The target was an RNA polymerase alpha subunit C-terminal domain-containing protein from Actinomycetes.

Target sequence: MGPSPTDAALAADLALPIEELELTVRSYKCLKREGVHSVGELLARSEADLMDIRNFGAKSIDEVKAKLAGMGLALKDSPPGFDPTAAAADTSGAPDDDGNTGFMETEQY

Starting nanobody, numbered sequentially along the chain: QVQLQESGGGLVQAGSSLRLACAATGSTSNIFLMGWYRQAPGKQRGMVAIILDSGVIYYADSVKGRFTISRDNAKNTVYLQMNSLKPEDTATYYCHAGVITLGNGEERLKSYWGQGTQVTVSS

Folding the sequences together gives this model.
């Protein structure tokens, strides 16, 4: 397989205006005030950076993280649970579903 | 629903000026912002200028000092005055509107786009 179109798709996603995220008006105003105009500029921020924004609380941050995760993206320095590659692994977790049982099955596998 | 119609594009020489207009029709009472984006061949669509209902304006760095966005509220029309045009400004220019809608009991922005108008700047 030749060069992946994933790089082109990522570049397209990074260029998307934050208006495409269908954020609340309050969240939108907060991000614009902070100089965030595109998805790429948003991804340059960590969750901690966003928590410092006035009137941009935990609900707004969760909304942003959910919107980004739907695109396969995550904020800078995101916890492992929001890593796009980890989210993809979770959706293909059928081989690991049996891991809910006791230690005996893990030893046999 | 909001419909957006661009006009004013064309072919001009470098150093020339053009003025784009975008008229919004339909359910225009909830328009929160209007503006312009552009997409050159092989490039991604990028912000050029946005004006909010409050009058706050944002420009891309590449056009600051050369382009001016303005709004006529009575006509629901925004204008982009483009001065000192360069070949790099060649692109399809899209009108954009952000409209307030209700989602889960909160006001959210929904995007609407025009069909685009071509601006070609020859050297």
């Amino acid at each position: 397989m030749g060069p992946s179109p994933t790089d082109a798709a990522l570049a397209a996603d990074l260029a998307l205006p934050i208006e495409e995220l269908e954020l609340t008006v309050r969240s939108y105003k907060c991000l614009k005030r902070e100089g965030v105009h595109s998805v790429g500029e948003l991804l340059a921020r960590s969750e901690a950076d966003l928590m410092d924004i006035r009137n941009f609380g935990a609900k707004s941050i969760d909304e942003v993280k959910a919107k980004l995760a739907g695109m396969g993206l995550a904020l800078k320095d995101s916890p492992p649970g929001f890593d796009p590659t980890a989210a993809a692994a979770d959706t293909s977790g059928a081989p690991d579903d049996d891991g809910n049982t006791g230690f005996m099955e893990t030893e046999q596998y | 629903q909001v419909q957006l119609q661009e006009s004013g594009g064309g072919l001009v020489q470098a150093g020339s000026s053009l003025r784009l207009a975008c008229a919004a029709t339909g359910s225009t009472s909830n328009i929160f912002l209007m503006g312009w984006y552009r997409q050159a061949p092989g490039k991604q669509r990028g912000m050029v200028a946005i004006i909010l209902d409050s009058g706050v304006i944002y420009y891309a760095d590449s056009v600051k000092g050369r382009f001016t966005i303005s709004r006529d509220n009575a006509k629901n029309t925004v204008y982009l005055q483009m001065n000192s045009l360069k070949p790099e400004d060649t692109a399809t220019y899209y009108c954009h509107a952000g409209v307030i809608t209700l989602g889960n009991g909160e006001e959210r922005l929904k995007s609407y786009w025009g069909q685009g108008t071509q601006v070609t700047v020859s050297s």

All structures and binding outcomes described here were computed rather than measured.

The first trial swapped E to I at position 107 and R to Y at position 108, both in the binder's CDR3. This variant was predicted to be a weaker binder than the reference, at this stage the starting design. E107 had formed a backbone hydrogen bond with target V25. R108 had lain against target L23 and T24, hydrogen-bonded to the backbone of target E22 and made a salt bridge with target E63, although it also sat near the like charge of target K67. The variant could not be placed reliably on the target, so neither swap could be blamed alone.

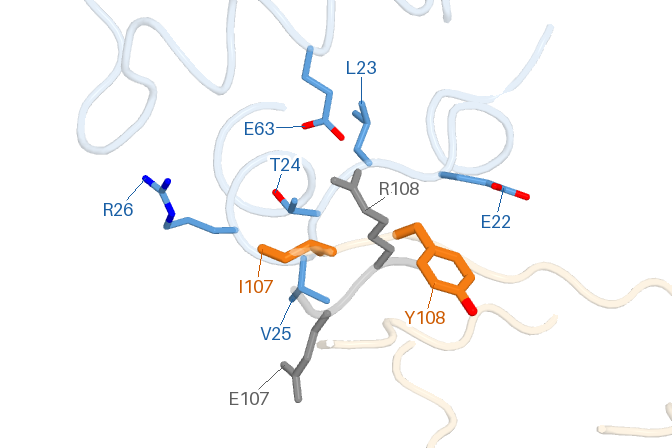
Positions 107 (E to I) and 108 (R to Y) overlaid on the reference pose near target E22 to R26 and E63, with old side chains gray, new ones orange and target residues blue. Only one of the repeated predictions is pictured each time, with dashes for its possible hydrogen bonds; only those that persist from model to model count as bonds in the text.

The second trial combined Y to F at position 58, in CDR2, with R to G at position 108. Assessed against the target, it showed a predicted loss in affinity. Y58 had rested on target K32 and H37. Phenylalanine kept the ring without its hydroxyl, while glycine removed the whole side chain at 108 and probably loosened the loop. No dependable pose emerged to separate these effects.

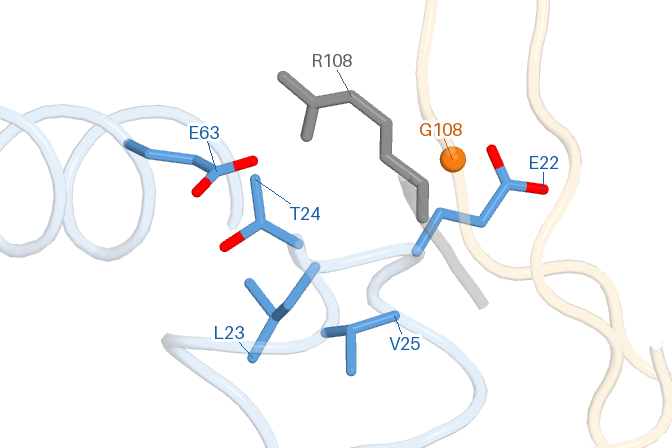
R to G at position 108, overlaid on the reference pose beside target E22 to V25 and E63.

The next trial introduced L to T at position 52, in CDR2, and R to T at position 108. Together these swaps were predicted to disfavor binding. L52 had made no lasting contact, and threonine at 108 would have been too short to replace arginine's interactions, but the uncertain placement of the variant left the cause open.

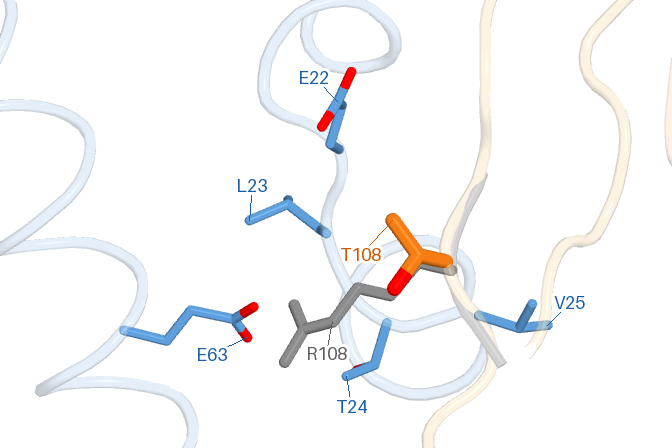
R to T at position 108, superimposed on the reference pose near target E22 to V25 and E63.

Another trial swapped L to Q at position 33, in CDR1, and L to Q at position 109, in CDR3. The resulting variant was expected to bind the target worse. Both leucines had packed against target Y28, and L109 had also touched target V25 and formed a backbone hydrogen bond with target L23. No reliable complex was obtained, plausibly because polar amides were poor substitutes for hydrocarbon on this largely nonpolar patch.

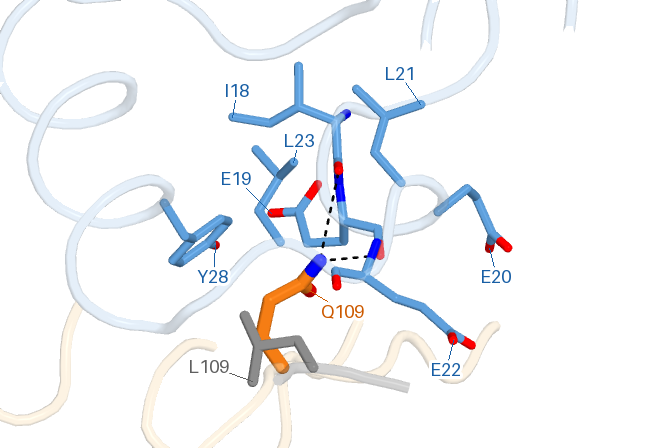
L to Q at position 109, with target I18 to L23 and Y28.

The fifth trial changed H to Y at position 96 and S to Y at position 111, both in CDR3. The pair counted as a predicted setback for binding. H96 had leaned on target E19, and S111 had hydrogen-bonded to that residue's backbone. Two tyrosines may have crowded the spot, although there was no trustworthy pose to confirm this.

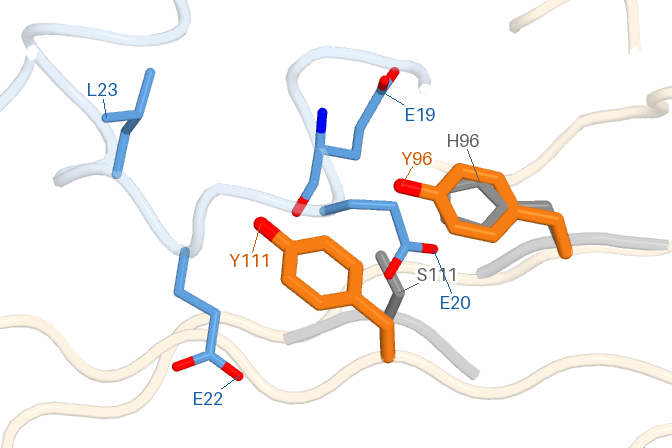
H to Y at position 96 and S to Y at position 111, overlaid on the reference pose near target E19, E20, E22 and L23.

The sixth trial paired L to Y at position 52 with S to E at position 111. The variant was modelled as a weaker binder than the reference, and its placement was unresolved. L52 had offered no steady contact to lose. Glutamate at 111, however, would have brought negative charge toward target E19, E20 and E22, suggesting repulsion where serine had supplied a hydrogen bond.

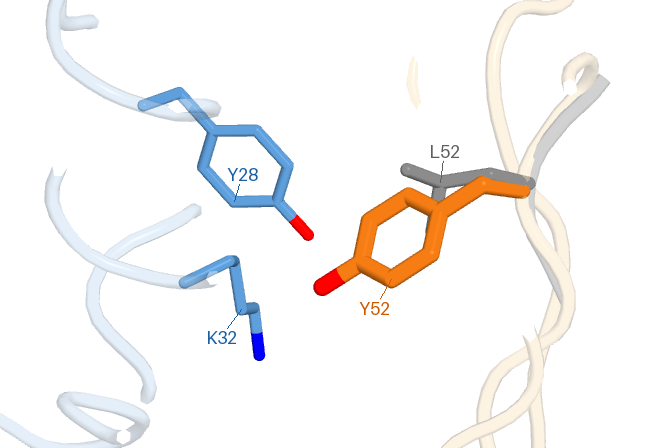
L to Y at position 52, superimposed on the reference pose beside target Y28 and K32.

S to E at position 111 was then tried with I to T at position 100, also in CDR3. The calculation returned a loss in affinity. I100 had only grazed target V25, and again no pose could be trusted. The shared glutamate became the likelier cause, though it was never tested alone.

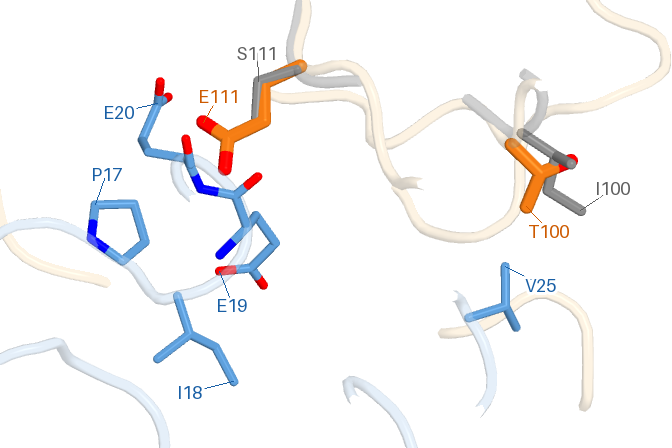
I to T at position 100 and S to E at position 111, overlaid on the reference pose near target P17 to E20 and V25.

The following trial swapped I to V at position 50, in CDR2, and R to Y at position 108. These swaps were predicted to favor binding, and both were carried forward in the new reference. Like the isoleucine before it, V50 only brushed target E19 and Y28, now reaching target K32 as well. Y108 kept the packing on target T24 but gave up arginine's other interactions, including both the salt bridge and the unfavorable approach to target K67. Binder E107 gained packing on target V25, while framework Q44 lost touch with target A15.

The contacts did not readily explain the gain, but the salt bridge was evidently dispensable. Since Y108 had also appeared in the first trial, that loss probably reflected isoleucine at 107 or the absence of V50.

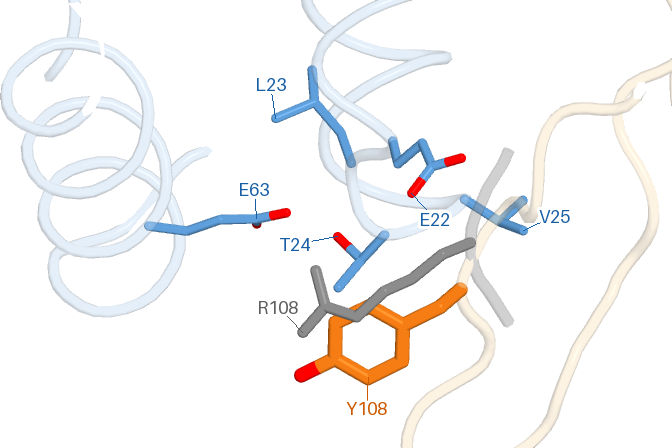
R to Y at position 108, with target E22 to V25 and E63.

On this background, the ninth trial changed E to F at position 107 and Y to I at position 108. The variant was predicted to bind the target far worse. E107 had held target V25 through both a backbone bond and packing, and Y108 had covered target T24. No credible pose remained. Although side-chain swaps leave the backbone's bonding groups intact, they may have changed the loop shape that presented them.

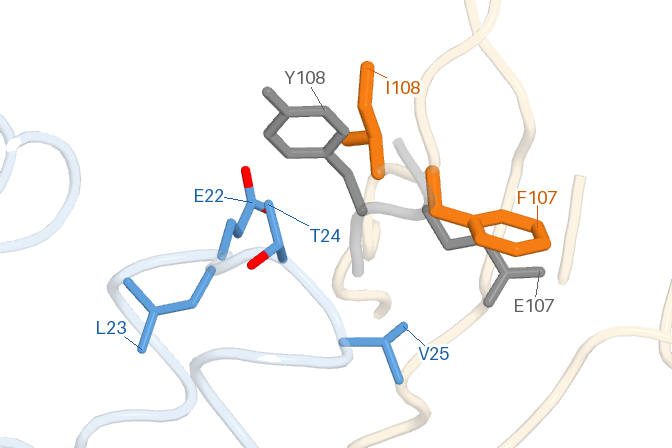
E to F at position 107 and Y to I at position 108, superimposed on the reference pose along target E22 to V25.

The tenth trial combined F to W at position 32, in CDR1, with V to I at position 50. The computed verdict on binding was unfavorable, with no settled pose. Binder F32 had lain across target V25, Y28 and K29, where the larger indole may have fitted poorly. Restoring isoleucine at 50 could equally have undone part of the earlier gain.

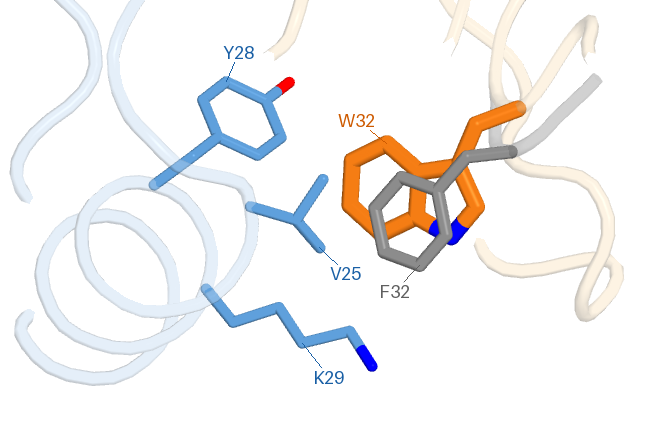
F to W at position 32, beside target V25, Y28 and K29.

Next came a trial of F to L at position 32 and L to R at position 52. In predicted binding this variant was about the same as the reference, which was retained. Binder L32 kept only the contact with target Y28, and R52 found no steady partner where leucine had skimmed that ring. Binder L33, M47 and Y58 lost their packing on target Y28, H37 and K32, respectively. In apparent compensation, binder I100 settled on target V25, while binder Q44 regained target A15 and hydrogen-bonded to the backbone of target A11. An aromatic ring at 32 thus seemed inessential.

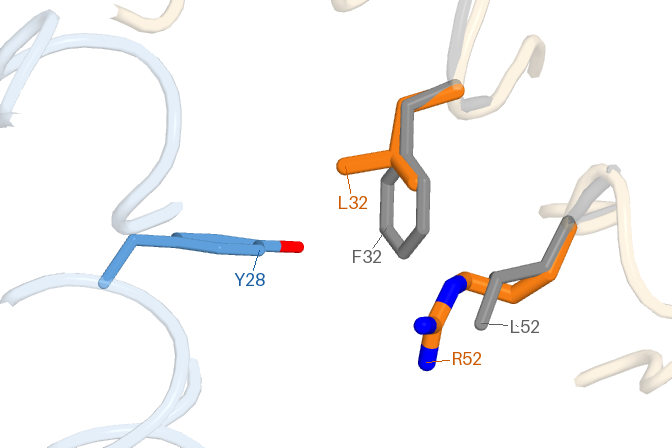
F to L at position 32 and L to R at position 52 near target Y28, with the earlier binder overlaid on the new pose.

The twelfth trial swapped L to F at position 33 and S to K at position 111. It produced a large computed loss in affinity, and the variant could not be positioned with confidence. L33 had packed on target Y28, while S111 in this reference had hydrogen-bonded with target E19 and E22. Lysine might have seemed suited to these acidic neighbors, so the result hinted that small size mattered more than charge at 111, though the new ring at 33 may have contributed.

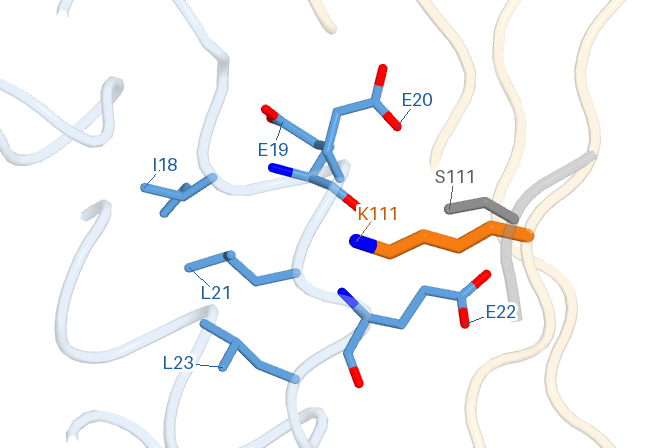
S to K at position 111, overlaid on the reference pose beside target I18 to L23.

A further trial made two CDR3 swaps, Y to K at position 108 and K to E at position 110. They were predicted to disfavor binding. K108 still packed on target T24, but E110 lost the faint contact that lysine had made with target E22, perhaps through repulsion between the carboxylates. Added packing of binder Q44 on target A15 and binder I100 on target V25 did not make up the difference.

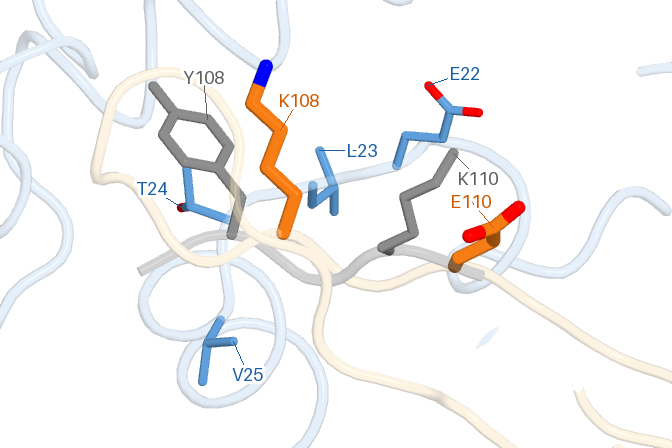
Y to K at position 108 and K to E at position 110, along target E22 to V25.

The fourteenth trial joined V to L at position 50 with S to D at position 111. This variant was expected to bind much worse and yielded no reliable pose. Leucine added bulk where valine had made only glancing contacts, and aspartate put a carboxylate where serine had bonded with target E19 and E22. Every replacement of S111, whether aromatic, acidic or basic, had accompanied a predicted loss, though always with a second swap.

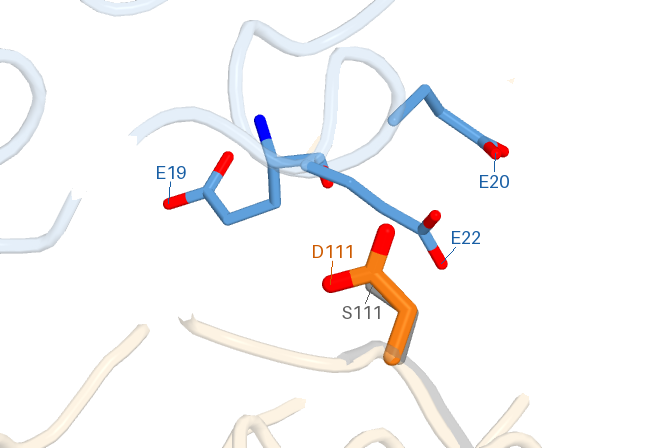
S to D at position 111, superimposed on the reference pose near target E19, E20 and E22.

The next trial swapped L to Y at position 33 and Y to W at position 58. The model judged the pair a loss for binding. Y33 kept the contact with target Y28 and added target E19, W58 occupied tyrosine's place on target K32 and H37, and binder I100 gained packing on target V25. These contacts did not account for the decline.

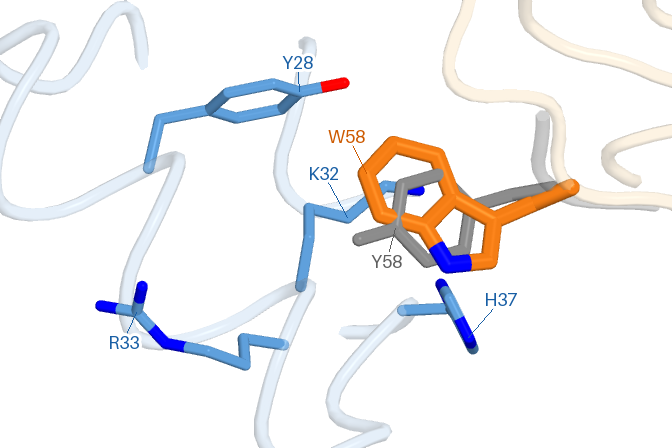
Y to W at position 58, with target Y28, K32, R33 and H37.

The sixteenth trial changed F to E at position 32 and L to I at position 109. The variant was predicted to be a far stronger binder and became the reference. Binder E32 exchanged phenylalanine's packing for a salt bridge with target K29, a natural pairing on the lysine-bearing face of that helix. I109 preserved the backbone bond to target L23 and the contact with target Y28, while trading target V25 for E19.

Elsewhere, binder L52 took up packing on target K32 as binder Y58 shifted to a hydrogen bond with that lysine's backbone. Binder Q44 regained target A15, whereas binder L33 and E107 lost their packing on target Y28 and V25, respectively. Charge complementarity and a better-seated CDR3 were both plausible explanations, and the trial did not separate them.

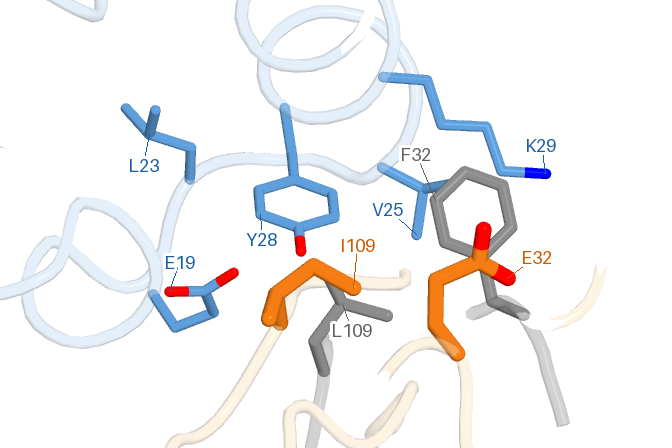
F to E at position 32 and L to I at position 109, with target E19, L23, V25, Y28 and K29.

This was the best design overall, carrying E32, V50, Y108 and I109. It ranked far above the start in predicted binding, with a confidently modelled interface.

Final sequence: QVQLQESGGGLVQAGSSLRLACAATGSTSNIELMGWYRQAPGKQRGMVAVILDSGVIYYADSVKGRFTISRDNAKNTVYLQMNSLKPEDTATYYCHAGVITLGNGEEYIKSYWGQGTQVTVSS

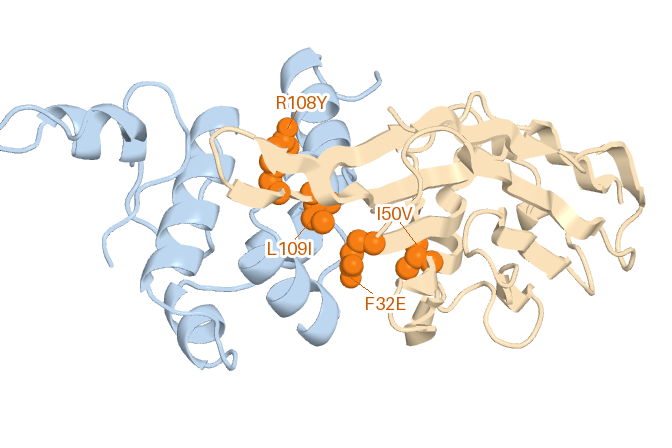
The whole final complex, with the target pale blue, the binder pale orange and side chains that differ from the start as orange spheres.

Taken together, the predictions favored a CDR3 anchored by backbone hydrogen bonds from binder E107 and I109 to target V25 and L23. They favored a branched aliphatic side chain at 109 against target Y28, tyrosine at 108 beside the target's loop, a small hydroxyl at 111 beside target E19 and E20, an acid at 32 facing target K29, and compact valine at 50. Binder L52, Y58 and M47 covered target K32 and H37, while binder Y37, H96 and W113 gathered around target P17 and binder Q44 met the target's alanine-rich helix.

The predictions argued against bulk or charge at 111, an acid at 110, hydrophobic replacements at 107, glutamine at 33 and 109, and larger rings at 32 and 58. Because every trial changed two residues, these preferences applied most securely to the combinations tested.